# Side-chain swaps in a nanobody against Megamonas acylphosphatase

The target is acylphosphatase from Megamonas.

Target sequence: MTDVKRYKAILTGRVQGVGLRFFTMENASKLGLTGWVKNMADGTVHLEVQGEDSVITEFVNIIKKGNFIINVETFDAEEIPVIEEEKAFIIRN

Starting nanobody, numbered sequentially rather than by an antibody scheme: QLQLVESGGGLVQAGGSMRLSCAASRNIDYYIMGWHRQAPGKQRELVAKIIVDMKIYADSVKGRFTISRDNTKNTVYLQMNSLKVEDTAVYYCAAFSFSLKRYYWGQGTQVTVSS

Computed backbone of the complex, before any changes:
Amino acid sequence: MTDVKRYKAILTGRVQGVGLRFFTMENASKLGLTGWVKNMADGTVHLEVQGEDSVITEFVNIIKKGNFIINVETFDAEEIPVIEEEKAFIIRN
Amino acid sequence: QLQLVESGGGLVQAGGSMRLSCAASRNIDYYIMGWHRQAPGKQRELVAKIIVDMKIYADSVKGRFTISRDNTKNTVYLQMNSLKVEDTAVYYCAAFSFSLKRYYWGQGTQVTVSS
């Protein structure tokens, strides 16, 4: 049995209006991670991501690398309880 | 074998600040690095960990402590601000290896917060 974790995180930087939510959903889905990502009114992006820490590590590497438009400057998180039976990574709003 | 050496502990007044350092004997890129602490008579508890640039904190230290790392120096830091007497503990640097599914621990450094 692998150790599944869930994190809620706040991303700052050039994160809205640059395709980050779709970039995040696509990469999380390819990695088999579940959760959600949402633009916030204050210009930040919030997300919850669930999976094994080793897979989440790869996910974080991808998001921090970004692309020529996306630039994540900070990525602060808190561990939260796992949600059983979550099946997908989705965009909220 | 990965060796971790903590430094920077000592005595500090409540409300004060202190910065802990953890020097690793080799490249830390492939480990989840973190800080744990153990107060007298209590179990060791996670204080903070860092996954790449994603920083995770225990509720009791959120907003007061900051974990960071400098991979070029193989060093992890814990900046502790607004210290409280209940932060008194031995602080341990930790590295978790996914491939070996094991922790490596430092020897610990004492932090004492006086009122």
């Amino acid at each position: 049995m692998t150790d599944v974790k869930r994190y809620k995180a706040i991303l700052t930087g050039r994160v809205q209006g640059v395709g980050l939510r779709f970039f995040t959903m696509e990469n999380a889905s390819k990695l088999g991670l579940t959760g959600w990502v949402k633009n916030m009114a204050d210009g930040t992006v919030h997300l919850e991501v669930q999976g094994e820490d080793s897979v989440i590590t790869e996910f974080v590497n991808i998001i921090k690398k970004g692309n020529f438009i996306i630039n994540v400057e900070t990525f602060d998180a808190e561990e939260i309880p796992v949600i059983e039976e979550e099946k997908a990574f989705i965009i909220r709003n | 074998q990965l060796q971790l050496v903590e430094s920077g502990g000592g005595l500090v007044q409540a409300g004060g600040s202190m910065r802990l350092s953890c020097a690793a004997s080799r490249n830390i890129d492939y480990y989840i690095m973190g800080w744990h602490r153990q107060a007298p008579g209590k179990q060791r508890e996670l204080v903070a960990k860092i996954i790449v640039d994603m920083k995770i904190y225990a509720d009791s230290v959120k907003g007061r402590f900051t974990i960071s790392r400098d991979n070029t120096k193989n060093t992890v830091y814990l900046q502790m601000n607004s210290l409280k007497v209940e932060d008194t503990a031995v602080y341990y640097c930790a590295a978790f290896s996914f491939s070996l599914k094991r922790y490596y621990w430092g020897q610990g450094t004492q932090v004492t917060v006086s009122s």

Nothing here is measured: the structures and the effects on binding are all computed predictions.

## Ile51Leu + Ile56Val

With Ile51Leu + Ile56Val in the binder's CDR2, predicted affinity is far lower. In the starting design, Ile51 rests against target Tyr7 and Thr57, and Ile56 against target Tyr7, Ala77 and Glu78. Both swaps look conservative, but the mutant has no reliable docked position, perhaps because two neighbours of the same tyrosine change shape at once. The starting design remains the template, the best so far and the basis for the next mutant.

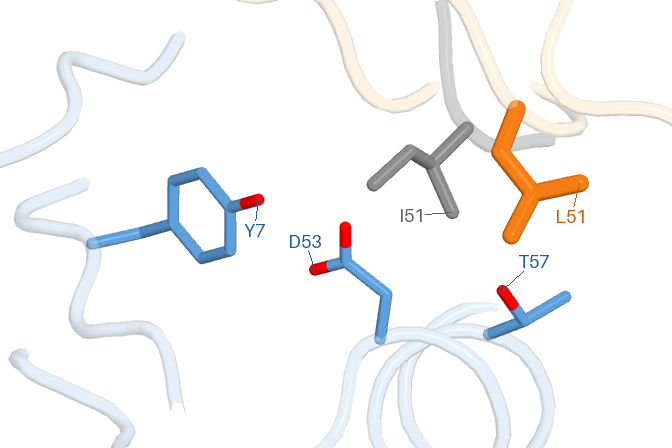
Ile51Leu overlaid on the template's pose near target Tyr7, Asp53 and Thr57, with the old side chain gray, the new one orange and target residues blue. Each close-up shows one of several predicted models, with close polar atoms joined by dashes; a bond that most other predictions lack is treated as absent in the text.

## Val52Gln + Ile56Leu

Val52Gln + Ile56Leu is predicted to diminish binding sharply. Binder Val52 sits against Val60 and Asn61 on the target's helix, where a longer, polar glutamine may fit poorly, while leucine moves the branch point at binder position 56. The modelled complex is too uncertain to show which matters more.

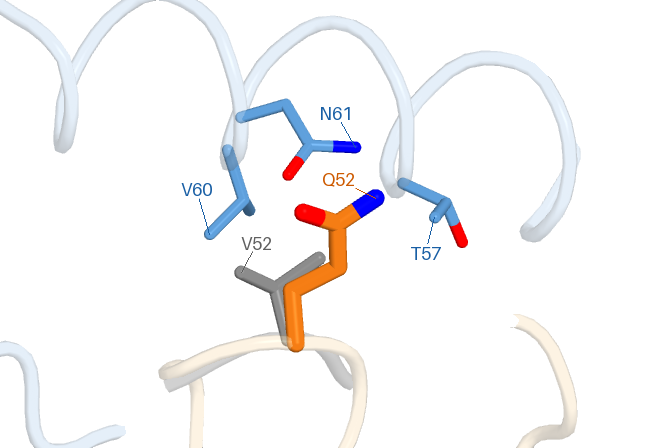
Val52Gln overlaid on the template's pose, with target Thr57, Val60 and Asn61.

## Ile56Arg + Phe98Tyr

Predicted affinity is much lower for Ile56Arg + Phe98Tyr. Arginine puts a long, charged side chain where isoleucine meets target Tyr7 and Ala77. Tyrosine adds a hydroxyl to a CDR3 ring that lies against target Asp53, Ser54 and Thr57. Either could crowd the interface, but there is no trustworthy pose to check.

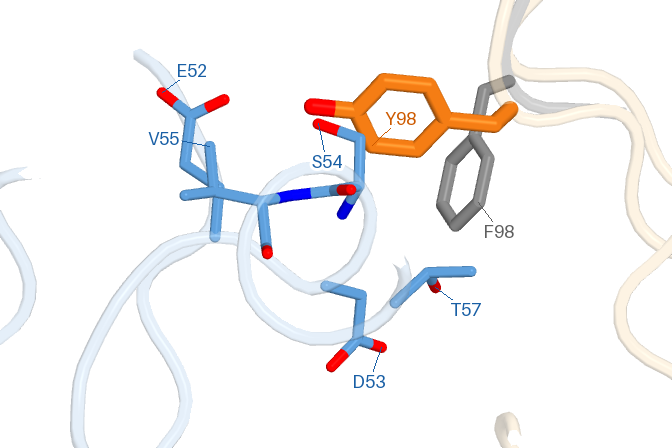
Phe98Tyr placed on the template's pose beside target Asp53, Ser54 and Thr57.

## Lys55Arg + Ile56Val

The pair Lys55Arg + Ile56Val is predicted to boost binding strongly, and both swaps enter the template. Like the lysine, binder Arg55 makes backbone hydrogen bonds to Phe75 and Ala77 on a target strand, but it adds a salt bridge to target Asp76. Binder Val56 keeps the contacts with target Tyr7, Ala77 and Glu78, and its neighbour Tyr57 gains a backbone hydrogen bond to target Ala77.

A new charge pair and longer strand pairing plausibly explain the gain, though neither swap can take the credit alone. Since valine is acceptable here, suspicion for the first mutant shifts toward Ile51Leu.

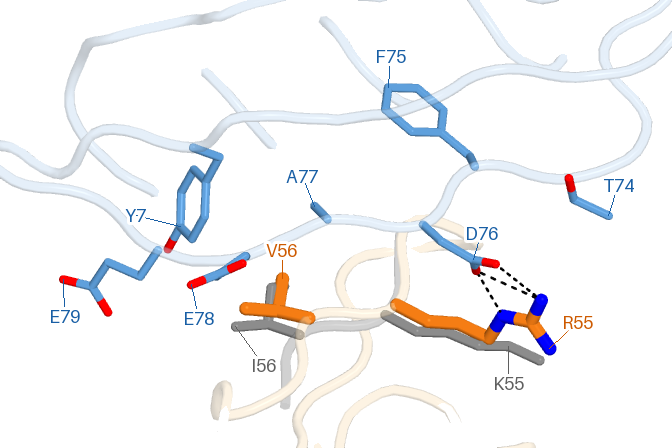
Lys55Arg + Ile56Val with target Tyr7 and the strand from Thr74 to Glu79.

## Ile32Ser

Ile32Ser, in CDR1, leaves predicted affinity far lower than the new template's. The isoleucine leans on target Asp53, whereas serine finds no lasting partner. Binder Ile51 also loses touch with target Tyr7, which suggests that Ile32 helps hold CDR2 in place as well as meeting the helix.

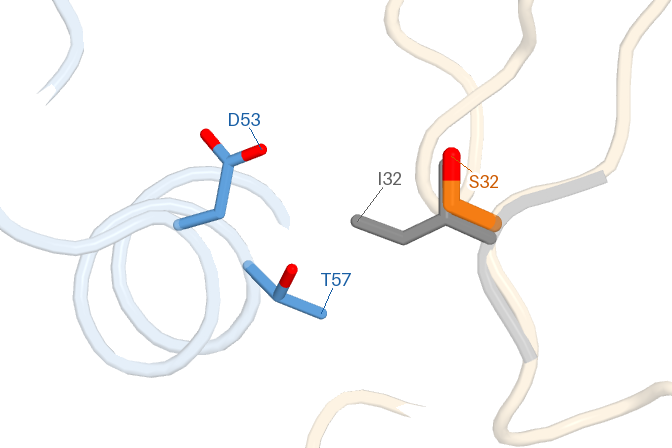
Ile32Ser beside target Asp53 and Thr57.

## Ile32His + Val52Asp

Together, Ile32His + Val52Asp are predicted to diminish binding greatly. In the template, Ile32 touches target Asp53, and Val52 lies along target Thr57, Val60 and Asn61. The mutant cannot be placed with confidence. Both of these aliphatic contacts with the helix turn polar, and burying a carboxylate may be especially costly.

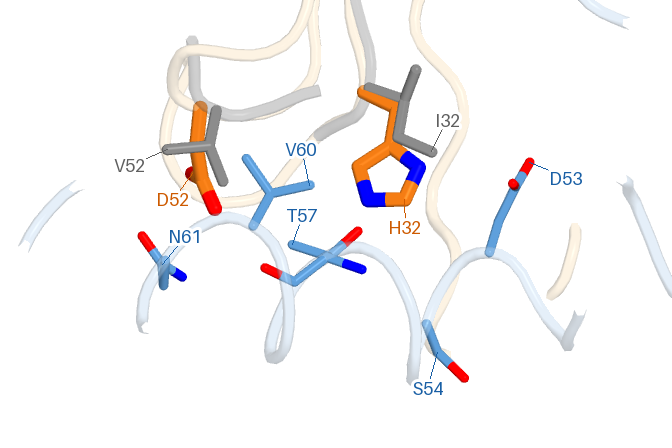
Ile32His + Val52Asp on the template's pose, facing target Asp53, Thr57, Val60 and Asn61.

## Asp53Asn + Arg55Leu

For the binder swaps Asp53Asn + Arg55Leu, predicted affinity is far lower. The binder's Asp53 lies against target Lys64 and its Arg55 pairs with target Asp76, so the mutant gives up two complementary charges. That is a likely cause, although no dependable complex emerges to confirm it.

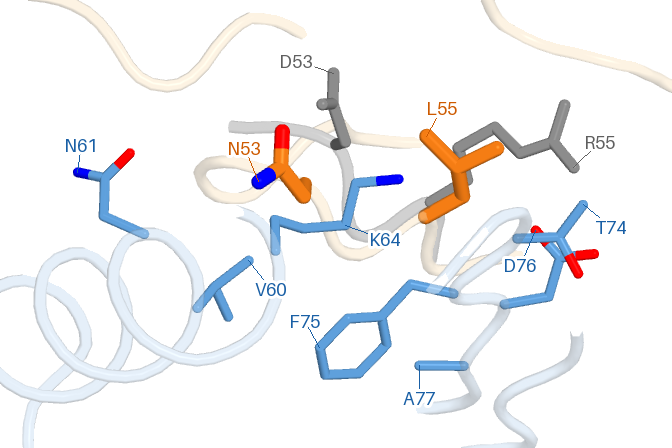
Asp53Asn + Arg55Leu superimposed on the template's pose, with target Lys64, Phe75, Asp76 and Ala77.

## Phe98Thr

Predicted affinity is higher with Phe98Thr, and this mutant becomes the template. In the preceding template the phenylalanine touches target Ser54 and Thr57, while threonine keeps only Ser54, so the contacts do not explain the gain. A small polar side chain may simply suit this polar end of the helix better than a ring.

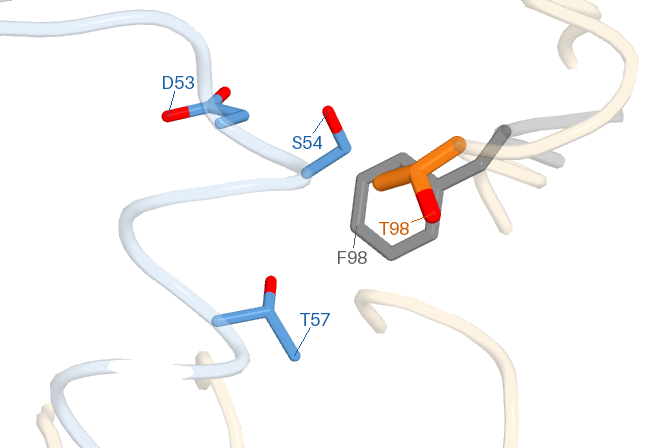
Phe98Thr next to target Asp53, Ser54 and Thr57.

## Ile51Val + Met54Phe

Ile51Val + Met54Phe is predicted to diminish binding severely. Binder Met54 reaches between helix and sheet, touching target Tyr7, Val60, Phe75 and Ala77. A rigid ring may not fit where flexible methionine does, and valine shortens the side chain that spans target Tyr7 and Thr57. The mutant's placement is uncertain, so both explanations stay open.

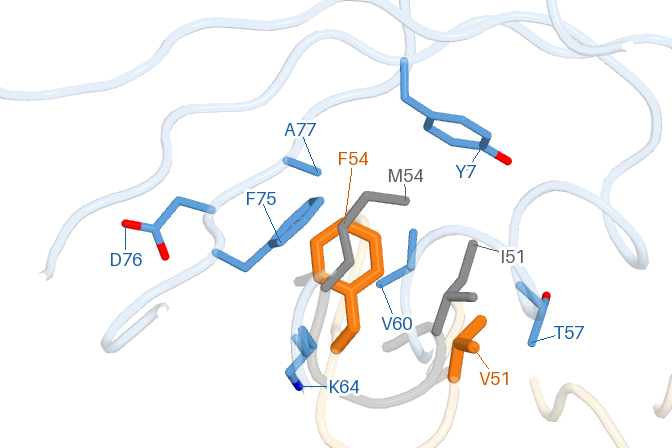
Ile51Val + Met54Phe among target Tyr7, Thr57, Val60, Phe75 and Ala77.

## Lys49Met + Ile51Val

With Lys49Met + Ile51Val, predicted affinity is much lower. Binder Lys49 lies against target Tyr7, hydrogen-bonds to it and forms a salt bridge with target Asp53. Methionine would relieve a possible repulsion from nearby target Lys5, but at the price of both polar interactions. No credible pose results, and the shorter side chain at binder position 51 may share the blame.

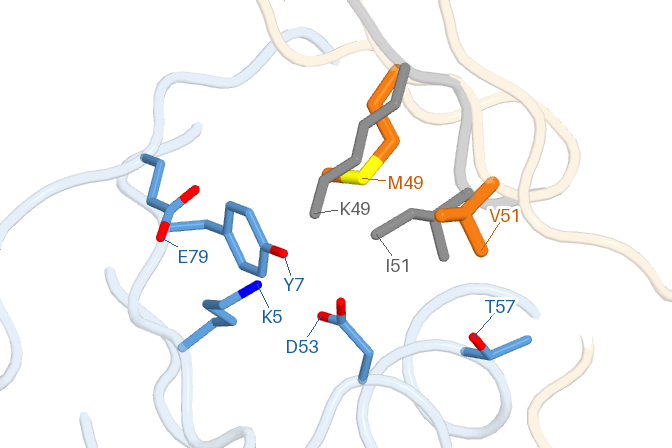
Lys49Met + Ile51Val laid over the template's pose, with target Lys5, Tyr7, Asp53 and Thr57.

## Ile51Leu

On its own, Ile51Leu is predicted to diminish binding. Leucine gives up target Tyr7 and Thr57 and settles against target Asp53 instead. The two side chains are isomers, so the loss points to shape: isoleucine's branch at the beta carbon seems to help it bridge the target's sheet and helix.

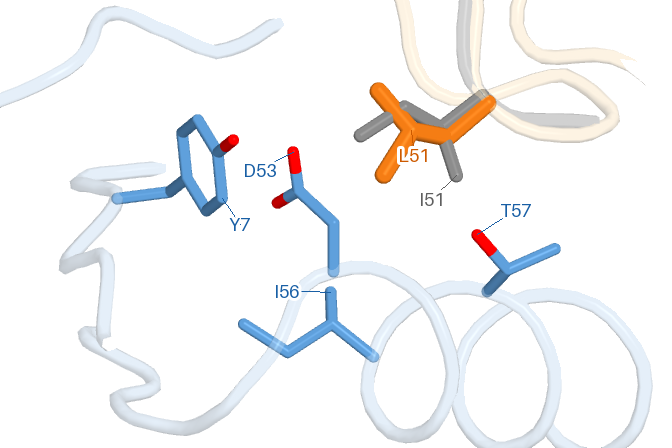
Ile51Leu with target Tyr7, Asp53, Ile56 and Thr57.

## Ile51Thr

Ile51Thr gives a far lower predicted affinity. Where isoleucine spans target Tyr7 and Thr57, this single swap leaves no well-defined complex. Threonine keeps the beta branch but is shorter and polar, so branching appears insufficient without hydrocarbon bulk.

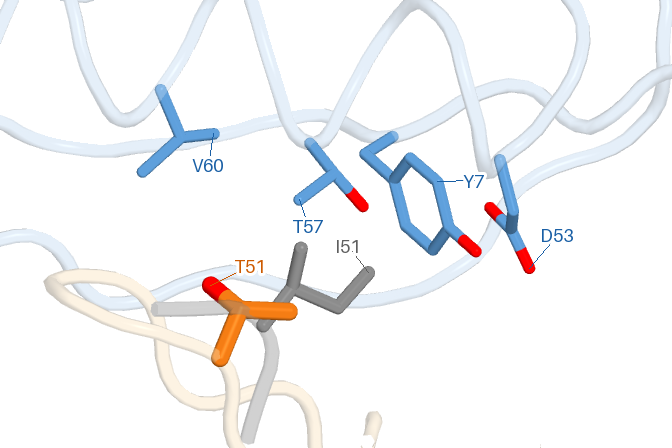
Ile51Thr set on the template's pose near target Tyr7, Asp53, Thr57 and Val60.

## Arg55Gly

Predicted affinity is lower for Arg55Gly. Glycine keeps the backbone hydrogen bonds to target Phe75 and Ala77, but the salt bridge to target Asp76 is gone. This suggests that the side chain contributes beyond the strand pairing, although glycine's extra flexibility could also cost something.

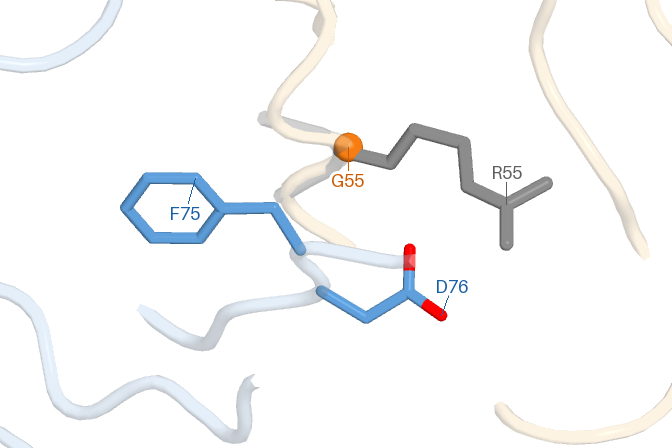
Arg55Gly opposite target Phe75 and Asp76.

## Arg55Phe + Val56Thr

The mutant Arg55Phe + Val56Thr has a much lower predicted affinity. Phenylalanine cannot replace the charge pair with target Asp76, and threonine puts a hydroxyl where valine meets target Tyr7, Ala77 and Glu78. Either might unsettle the paired strands, but the pose is too doubtful to say.

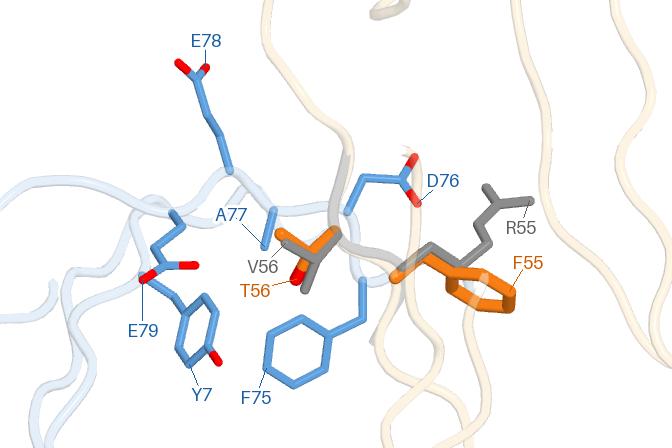
Arg55Phe + Val56Thr on the template's pose, with target Tyr7 and Phe75 through Glu79.

## Asp53Asn + Arg55Leu with Thr98 in place

Made on the template that now carries Thr98, Asp53Asn + Arg55Leu is again predicted to diminish binding sharply. The binder loses the charges facing target Lys64 and Asp76 and, as before, has no convincing docked position. The change in CDR3 evidently does not compensate.

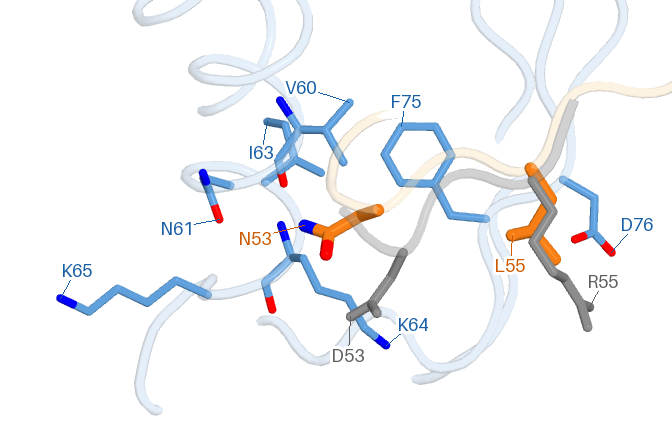
Asp53Asn + Arg55Leu overlaid on the template's pose near target Val60, Lys64, Phe75 and Asp76.

## Ile51Leu + Thr98Ser

Combining Ile51Leu + Thr98Ser makes predicted affinity far lower. Binder Leu51 loses target Tyr7 and only grazes target Asp53, Ile56, Thr57 and Val60, while Ser98 keeps threonine's contact with target Ser54. The drop exceeds that for Ile51Leu alone on the same template, so threonine's methyl group may matter, at least alongside leucine.

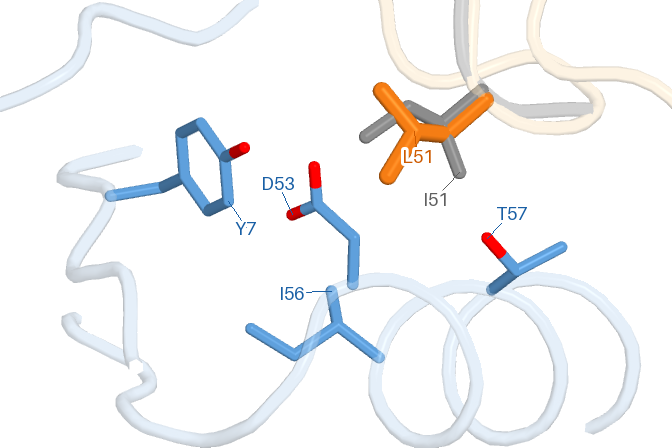
Ile51Leu shown with target Tyr7, Asp53, Ile56 and Thr57.

## Tyr57His + Phe96Tyr

Tyr57His + Phe96Tyr is predicted to boost binding, and the template takes both swaps. Binder His57 retains the backbone hydrogen bond to target Ala77. In CDR3, Phe96 has no persistent target contact, whereas Tyr96 just brushes Asp3 near the target's N terminus. So faint a contact hardly explains the gain, which could come from either swap or both.

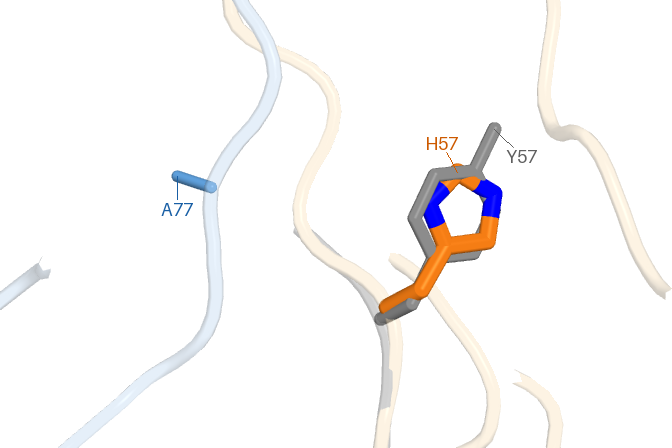
Tyr57His beside target Ala77.

## Ile32Tyr

Predicted affinity is far lower with Ile32Tyr, so the template keeps its isoleucine. Tyrosine preserves the contact with target Asp53, hydrogen-bonds to that residue's backbone, and both touches and hydrogen-bonds to target Thr57. These added contacts do not account for the loss. Taken with the serine result, it suggests that the site needs a medium-sized aliphatic side chain.

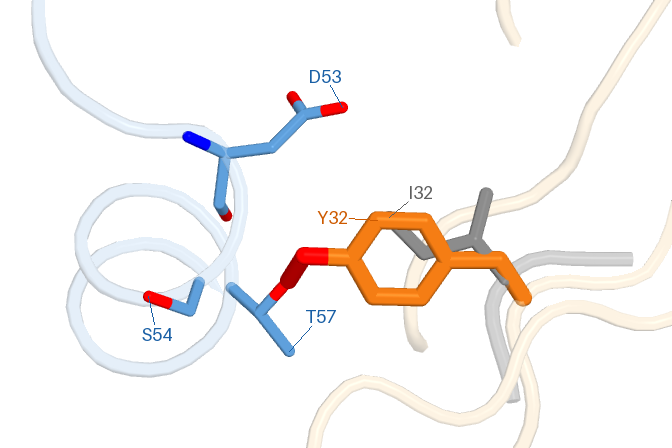
Ile32Tyr with target Asp53, Ser54 and Thr57.

## Lys55Arg + Ile56Val + Tyr57His + Phe96Tyr + Phe98Thr

The best design of the series carries these five swaps, and its predicted affinity is far higher than the starting nanobody's. Its interface is modelled with confidence.

Final sequence: QLQLVESGGGLVQAGGSMRLSCAASRNIDYYIMGWHRQAPGKQRELVAKIIVDMRVHADSVKGRFTISRDNTKNTVYLQMNSLKVEDTAVYYCAAYSTSLKRYYWGQGTQVTVSS

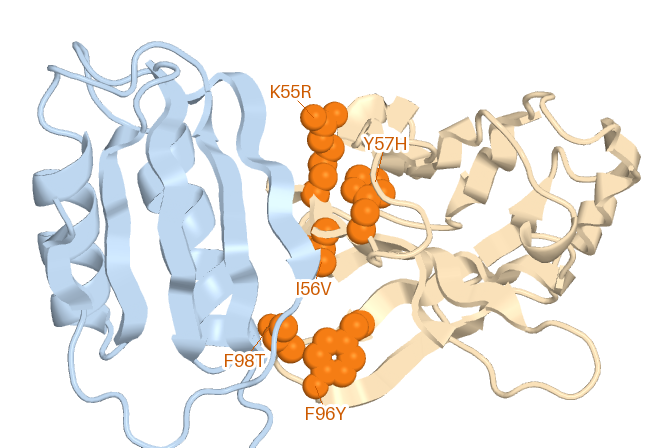
The whole final complex, with the target pale blue, the binder pale orange and the side chains that differ from the start as orange spheres.

## What this target wants from a binder

The predictions favor an interface carried by CDR2, with the backbone of binder residues 55 and 57 paired to the target strand at Phe75 and Ala77. Beside it they favor closely fitted nonpolar side chains: Ile51 across target Tyr7 and Thr57, Val52 on the helix, Met54 between helix and sheet, and Val56 over target Tyr7 and Ala77, with support from Ile32 in CDR1. Single swaps back the two isoleucines, while the case for the others rests on contacts and paired swaps.

Around this core, the favored design matches charges: binder Lys49 with target Asp53, binder Asp53 with target Lys64, binder Arg55 with target Asp76, and framework Lys62 with target Glu78. In CDR3, threonine is preferred to phenylalanine at position 98, while Tyr96 is supported only in combination with His57.

The changes to avoid, on these predictions, are reshaping or shortening binder Ile51, making position 32 small or aromatic, adding polarity to the core and removing the paired charges. Even a swap that looks conservative, or one that adds hydrogen bonds, can lower predicted affinity.